The target is a response regulatory domain-containing protein from Thermaceae.

Target sequence: MPRILVIDDDPGVVNFLRRGLSLEGFEVWTATEGLAGLEVFEQVEPHLVILDRRLVGMGGLEVLERLRAAHPQVPVVLLSGSDPKPGEQVNPDVTYLVKPVNFDILISTIRSLLQGRGSNAT

Starting nanobody, numbered sequentially along the chain: QVQLVESGGGLVQAGGSLRLSCAASRSISPFYLMGWYRQAPGKQRELVADIFRSGIPEYADSVKGRFTIARDNAKNTAYLQMNSLKPEDTAVYYCNAFNWRGGIPALWGQGTQVTVSS

Every structure and every change in binding described here is a computed prediction, not a measurement.

I56S + W100L alters two loops of the starting nanobody. In CDR2, I56 only grazes the target's R19, while W100 in CDR3 lies against target F103 and D104 and hydrogen-bonds to the latter. With both mutations introduced, the predicted verdict is improved binding, and this variant becomes the parent. The backbone of S56 now hydrogen-bonds to target R19, and L100 rests on target F103 with a bond between their backbones. Smaller side chains may let the loops settle closer, though neither mutation can be credited alone.

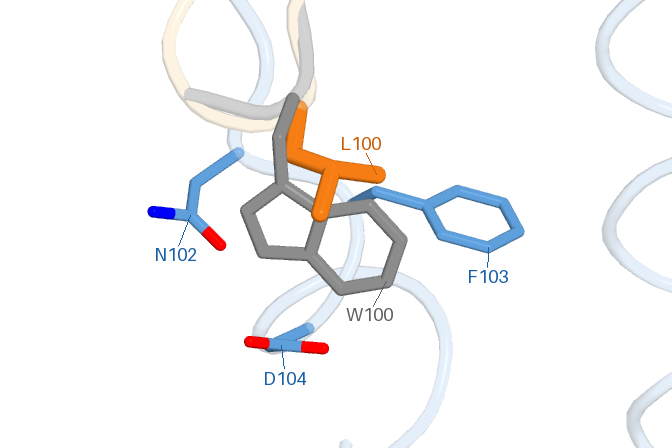
W100L beside target N102, F103 and D104, with the old side chain gray, the new one orange and target residues blue. Each close-up shows one of several predicted models, with close polar atoms joined by dashes; the text follows the consensus of the predictions, so the two can differ.

Y32L + F52L + L100R + I104T spans all three CDRs. Y32, in CDR1, touches target F16, F52 covers target R19 and L23, and L100 sits on target F103. I104 contacts target V13, F16, L17 and V101. This variant's modelled binding is weaker than the parent's. Both new leucines keep their partners and R100 gains a salt bridge to target D104, but T104 packs only on target V13, and framework contacts with target P11 and N15 disappear. Lost hydrophobic cover probably outweighs the new charge pair.

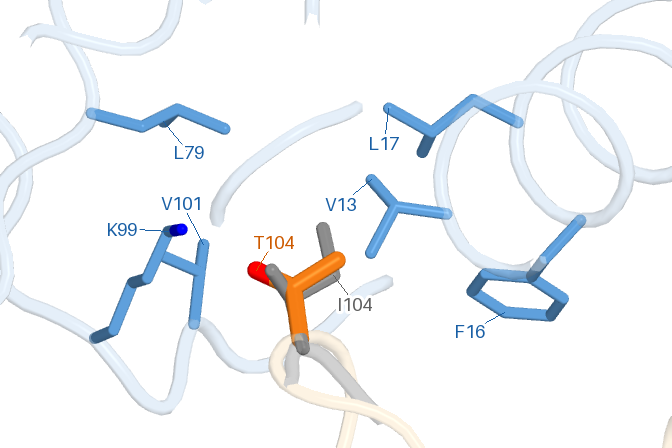
I104T among target V13, F16, L17, K99 and V101.

L100F + I104T replaces the leucine on target F103 and the isoleucine in that same hydrophobic patch, both held by backbone bonds. The call is that predicted binding is down, so the parent stays. F100 reaches target F103 and D104, T104 again packs only on target V13, and both backbone bonds are gone. Threonine seems too small and polar to cover the patch unaided.

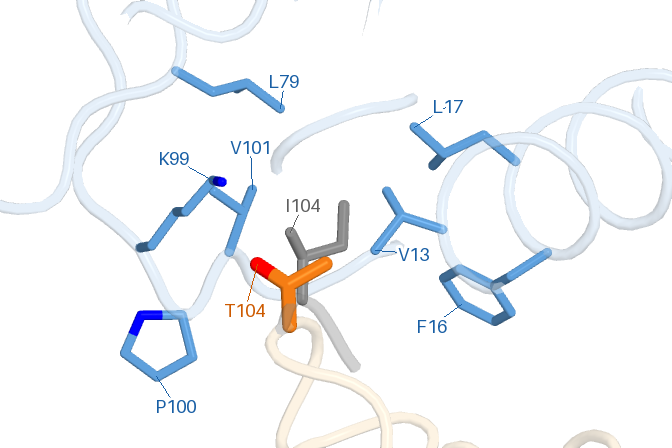
I104T with target V13, F16, L17 and V101.

Y32S + F52V removes the rings lying on target F16 and on target R19 and L23. With this pair, the computed verdict is severe impairment. The variant has no reliable docked position, so its contacts cannot be read. Serine and valine are plausibly too short to cover this face of the target's helix.

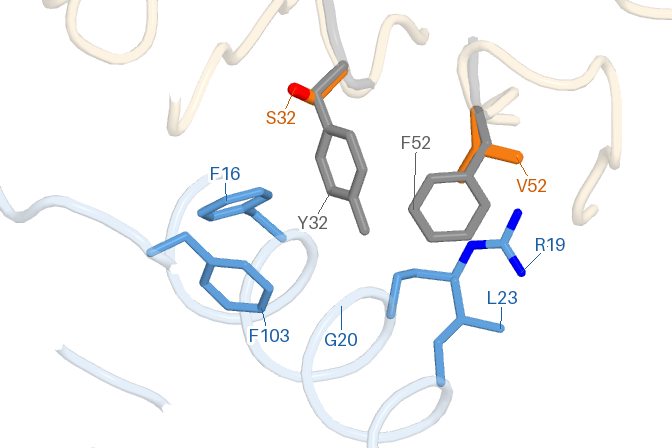
F52V and Y32S laid onto the parent's pose, near target F16, R19 and L23.

D50E + L100Y changes the CDR2 aspartate that hydrogen-bonds to target N15 and pairs with target R19, along with the leucine on target F103. Binding for this variant is predicted to be far weaker than the parent's, and no dependable complex emerges. Since position 100 has already held aromatic rings in docked designs, suspicion leans toward the longer glutamate misplacing its charge.

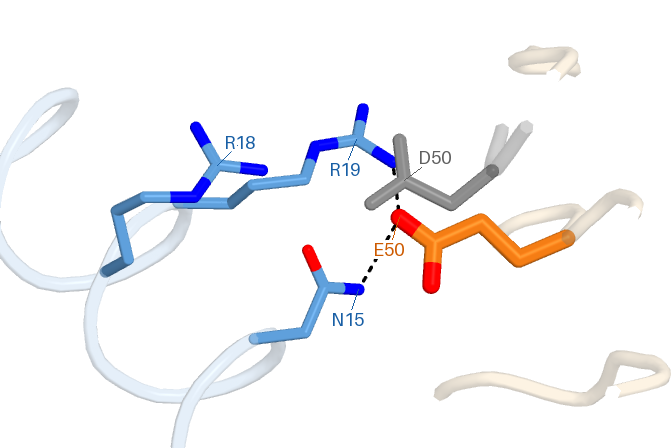
D50E next to target N15, R18 and R19.

F98W + L100F enlarges two CDR3 residues: F98, which lies across target G12, V13 and F16, and L100, on target F103. The prediction here is that binding is sharply down, with the binder's placement uncertain. An earlier variant carrying L100F still docks, which suggests that tryptophan is too bulky at 98.

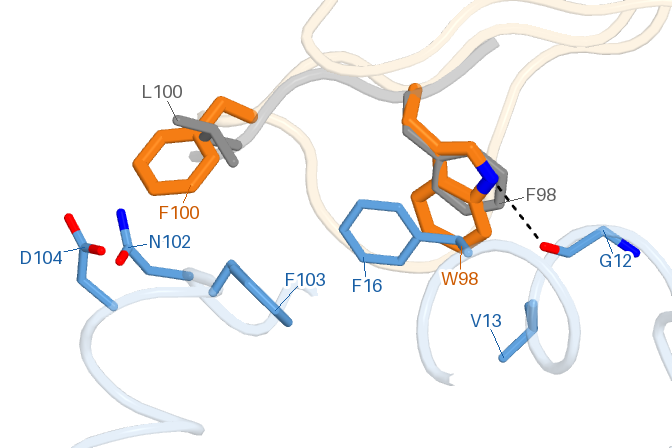
F98W and L100F with target G12, V13, F16, F103 and D104.

L33R + F98N replaces L33 of CDR1, which touches target F16, and the ring on target G12, V13 and F16. If both are introduced, the expected result is heavily impaired binding. No convincing binding mode remains. Putting a charge and a small amide around target F16 probably deprives it of the nonpolar and ring surfaces that suit it.

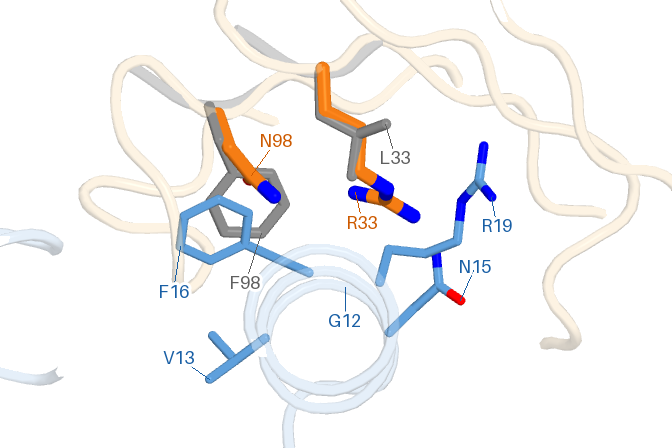
F98N and L33R laid onto the parent's pose, around target G12, V13, F16 and R19.

D50Y + F98V + L100M + I104M alters the aspartate bound to target N15 and R19, plus the CDR3 residues covering target G12, V13, F16, L17, V101 and F103. The variant's computed binding falls far below the parent's, and it cannot be placed with confidence. Losing the salt bridge or the ring at 98 could be responsible, but the effects cannot be separated.

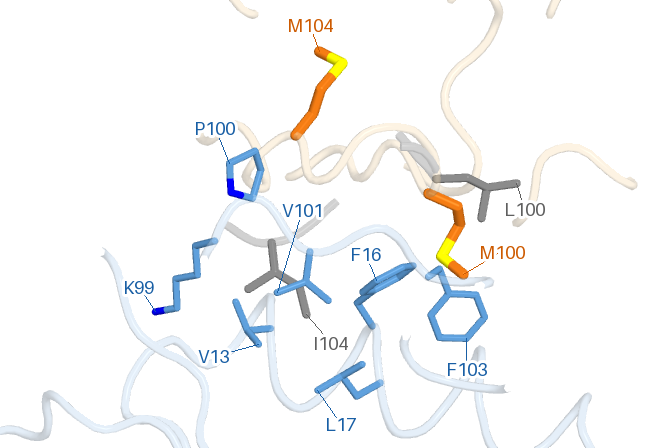
I104M and L100M laid onto the parent's pose, near target V13, F16, L17, V101 and F103.

G103F adds a side chain to a CDR3 glycine that only brushes target V101. The call is that predicted binding is up, and this becomes the parent. The new ring nestles among target F16, L17, V101, N102, F103 and L106. The binder's I104 gives up target F16 and L17 and its backbone bond to target V101. Phenylalanine appears to fill this hydrophobic pocket more fully, and here the gain belongs to a single mutation.

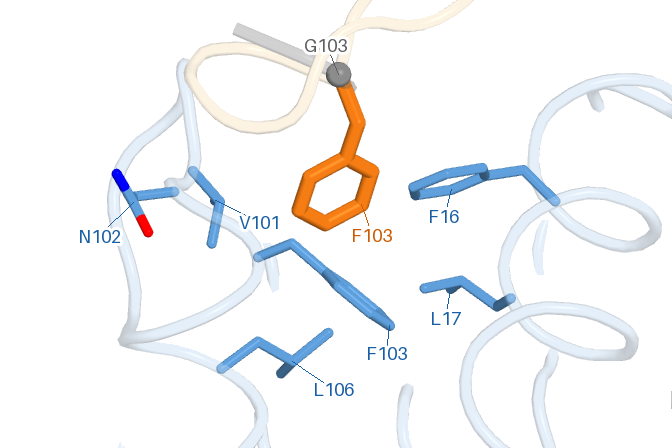
G103F amid target F16, L17, V101, N102, F103 and L106.

Y32F takes the hydroxyl off the tyrosine resting on target F16. The modelled verdict is essentially no change, and the parent is kept. F32 makes the same contact, so the hydroxyl seems to contribute little.

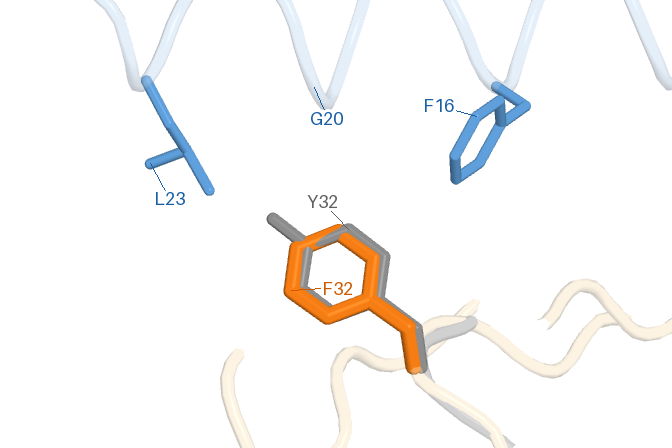
Y32F near target F16, G20 and L23.

I51P + F52G changes adjacent CDR2 residues: I51 has no consistent contact, while F52 covers target R19 and L23. This variant is expected to bind much more weakly than the parent, and its docking is unreliable. Glycine removes the packing surface, and proline may distort the backbone next to the binder's D50.

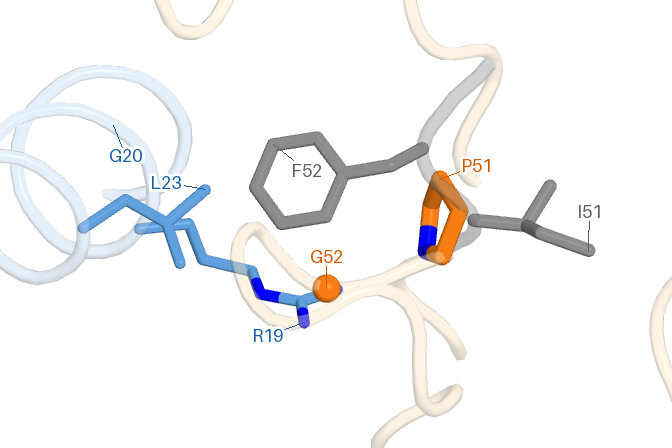
F52G and I51P laid onto the parent's pose, by target R19, G20 and L23.

L33I + N96L + F98V + G102N involves L33 on target F16 and F98 on target G12, V13 and F16. N96 skims target G12, and G102 skims target P100 and V101. Predicted binding is steeply down. L96 and N102 gain packing on target G12 and P100 respectively, but I33 hardly reaches target F16, and V98 retains only that residue. These β-branched side chains likely fit the helix poorly, at a cost the added contacts do not repay.

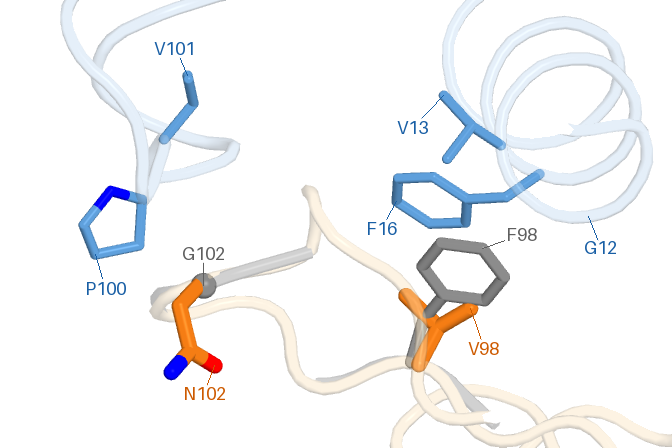
F98V and G102N with target G12, V13, F16, P100 and V101.

L100R + I104T returns in a parent carrying G103F, where L100 sits on target F103 and I104 now touches target V13, L79 and K99. With the pair introduced, the computed verdict is improvement, and it is carried forward. R100 keeps the packing and backbone bond with target F103 and adds a salt bridge to target D104. T104 contacts target V13, K99 and V101, restoring the backbone bond to V101. Both mutations appeared in a weaker variant earlier. The likely difference is that the binder's F103 now covers target F16 and L17, freeing position 104 to be smaller, although that earlier variant also altered Y32 and F52.

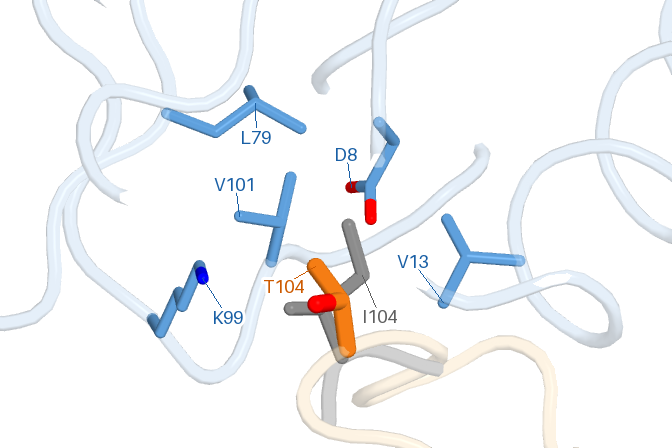
I104T beside target V13, L79, K99 and V101.

S56N + G102N changes two residues with only glancing contacts, S56 now with target R19 and G102 with target P100, V101 and N102. Modelled binding is on par with the parent, which stays. N56 makes a backbone hydrogen bond to target R19, and the binder's N102 leans on target P100. These contacts may be too peripheral to matter.

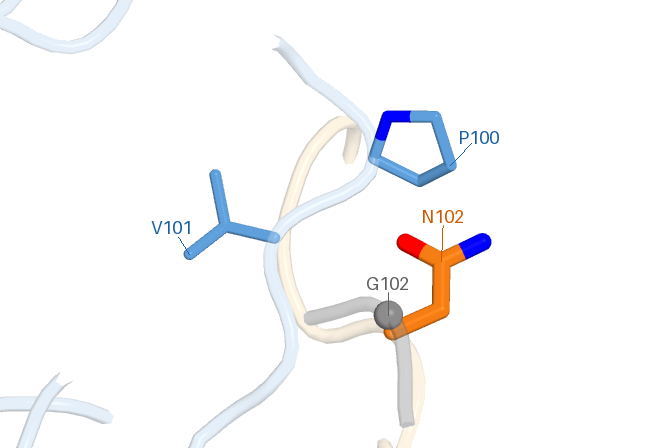
G102N alongside target P100 and V101.

P57T + G102N combines that same glycine mutation with one at a CDR2 proline that scarcely meets target R19. The call is that predicted binding is flat, and the parent stays. T57 remains marginal, the new asparagine again touches target P100, and R100 picks up a salt bridge to target E24. The contacts do not explain why this brings no gain.

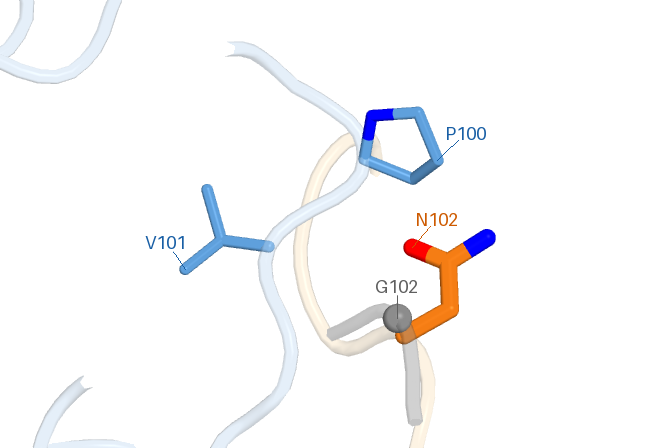
G102N near target P100 and V101.

S56D + F98H + N99T + R101E changes S56, at the edge of target R19, and F98, on target G12, V13 and F16. N99 has no lasting contact, and R101 grazes target P100, V101 and N102. With these mutations, the predicted verdict is improved binding, and all are kept. D56 forms a salt bridge and a backbone bond with target R19. H98 preserves the ring's packing and adds a hydrogen bond to the backbone of target G12. E101 bonds backbone to backbone with target N102, R100 reaches target E24, and T99 stays uninvolved. Better charge matching and a similarly sized ring able to hydrogen-bond plausibly help, but no mutation is isolated.

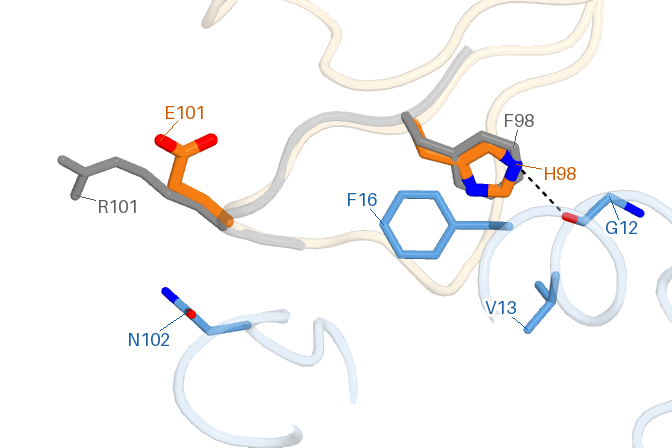
F98H and R101E with target G12, V13, F16 and N102.

That variant is the best overall, with a confidently modelled interface and far stronger predicted binding than the start. Relative to the starting nanobody, it carries I56D + F98H + N99T + W100R + R101E + G103F + I104T.

Final sequence: QVQLVESGGGLVQAGGSLRLSCAASRSISPFYLMGWYRQAPGKQRELVADIFRSGDPEYADSVKGRFTIARDNAKNTAYLQMNSLKPEDTAVYYCNAHTREGFTPALWGQGTQVTVSS

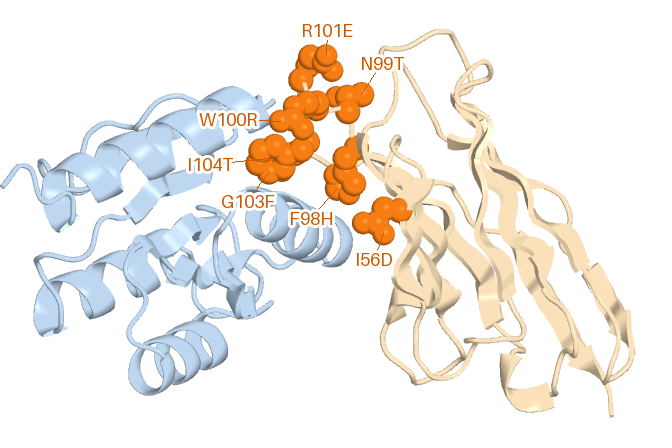
The whole final complex, with the target pale blue, the binder pale orange and side chains that differ from the start as orange spheres.

The predictions favor a binder that surrounds target F16 and fills the pocket beside it. That means phenylalanine at binder position 103, tyrosine or phenylalanine at 32, leucine at 33, and a medium-sized ring, histidine or phenylalanine, at 98. The binder's F52 covers target R19 and L23, while framework Y37 and W108 hold the stretch from target D10 to N15.

Around this core, the predictions favor complementary charge: the binder's D50, D56 and E58 facing target R19, with E58 also reaching target R18, and the binder's R100 facing target E24 and D104. CDR3 also makes backbone bonds along target V101 to F103. Threonine at binder position 104 appears in an improved variant only once the pocket is filled from position 103.

The mutations to avoid are those that shrink binder position 52, put tryptophan or a small non-aromatic residue at 98, or replace D50 or L33. Each of these warnings comes from combined mutations, so they mark risks in the predictions without establishing individual causes.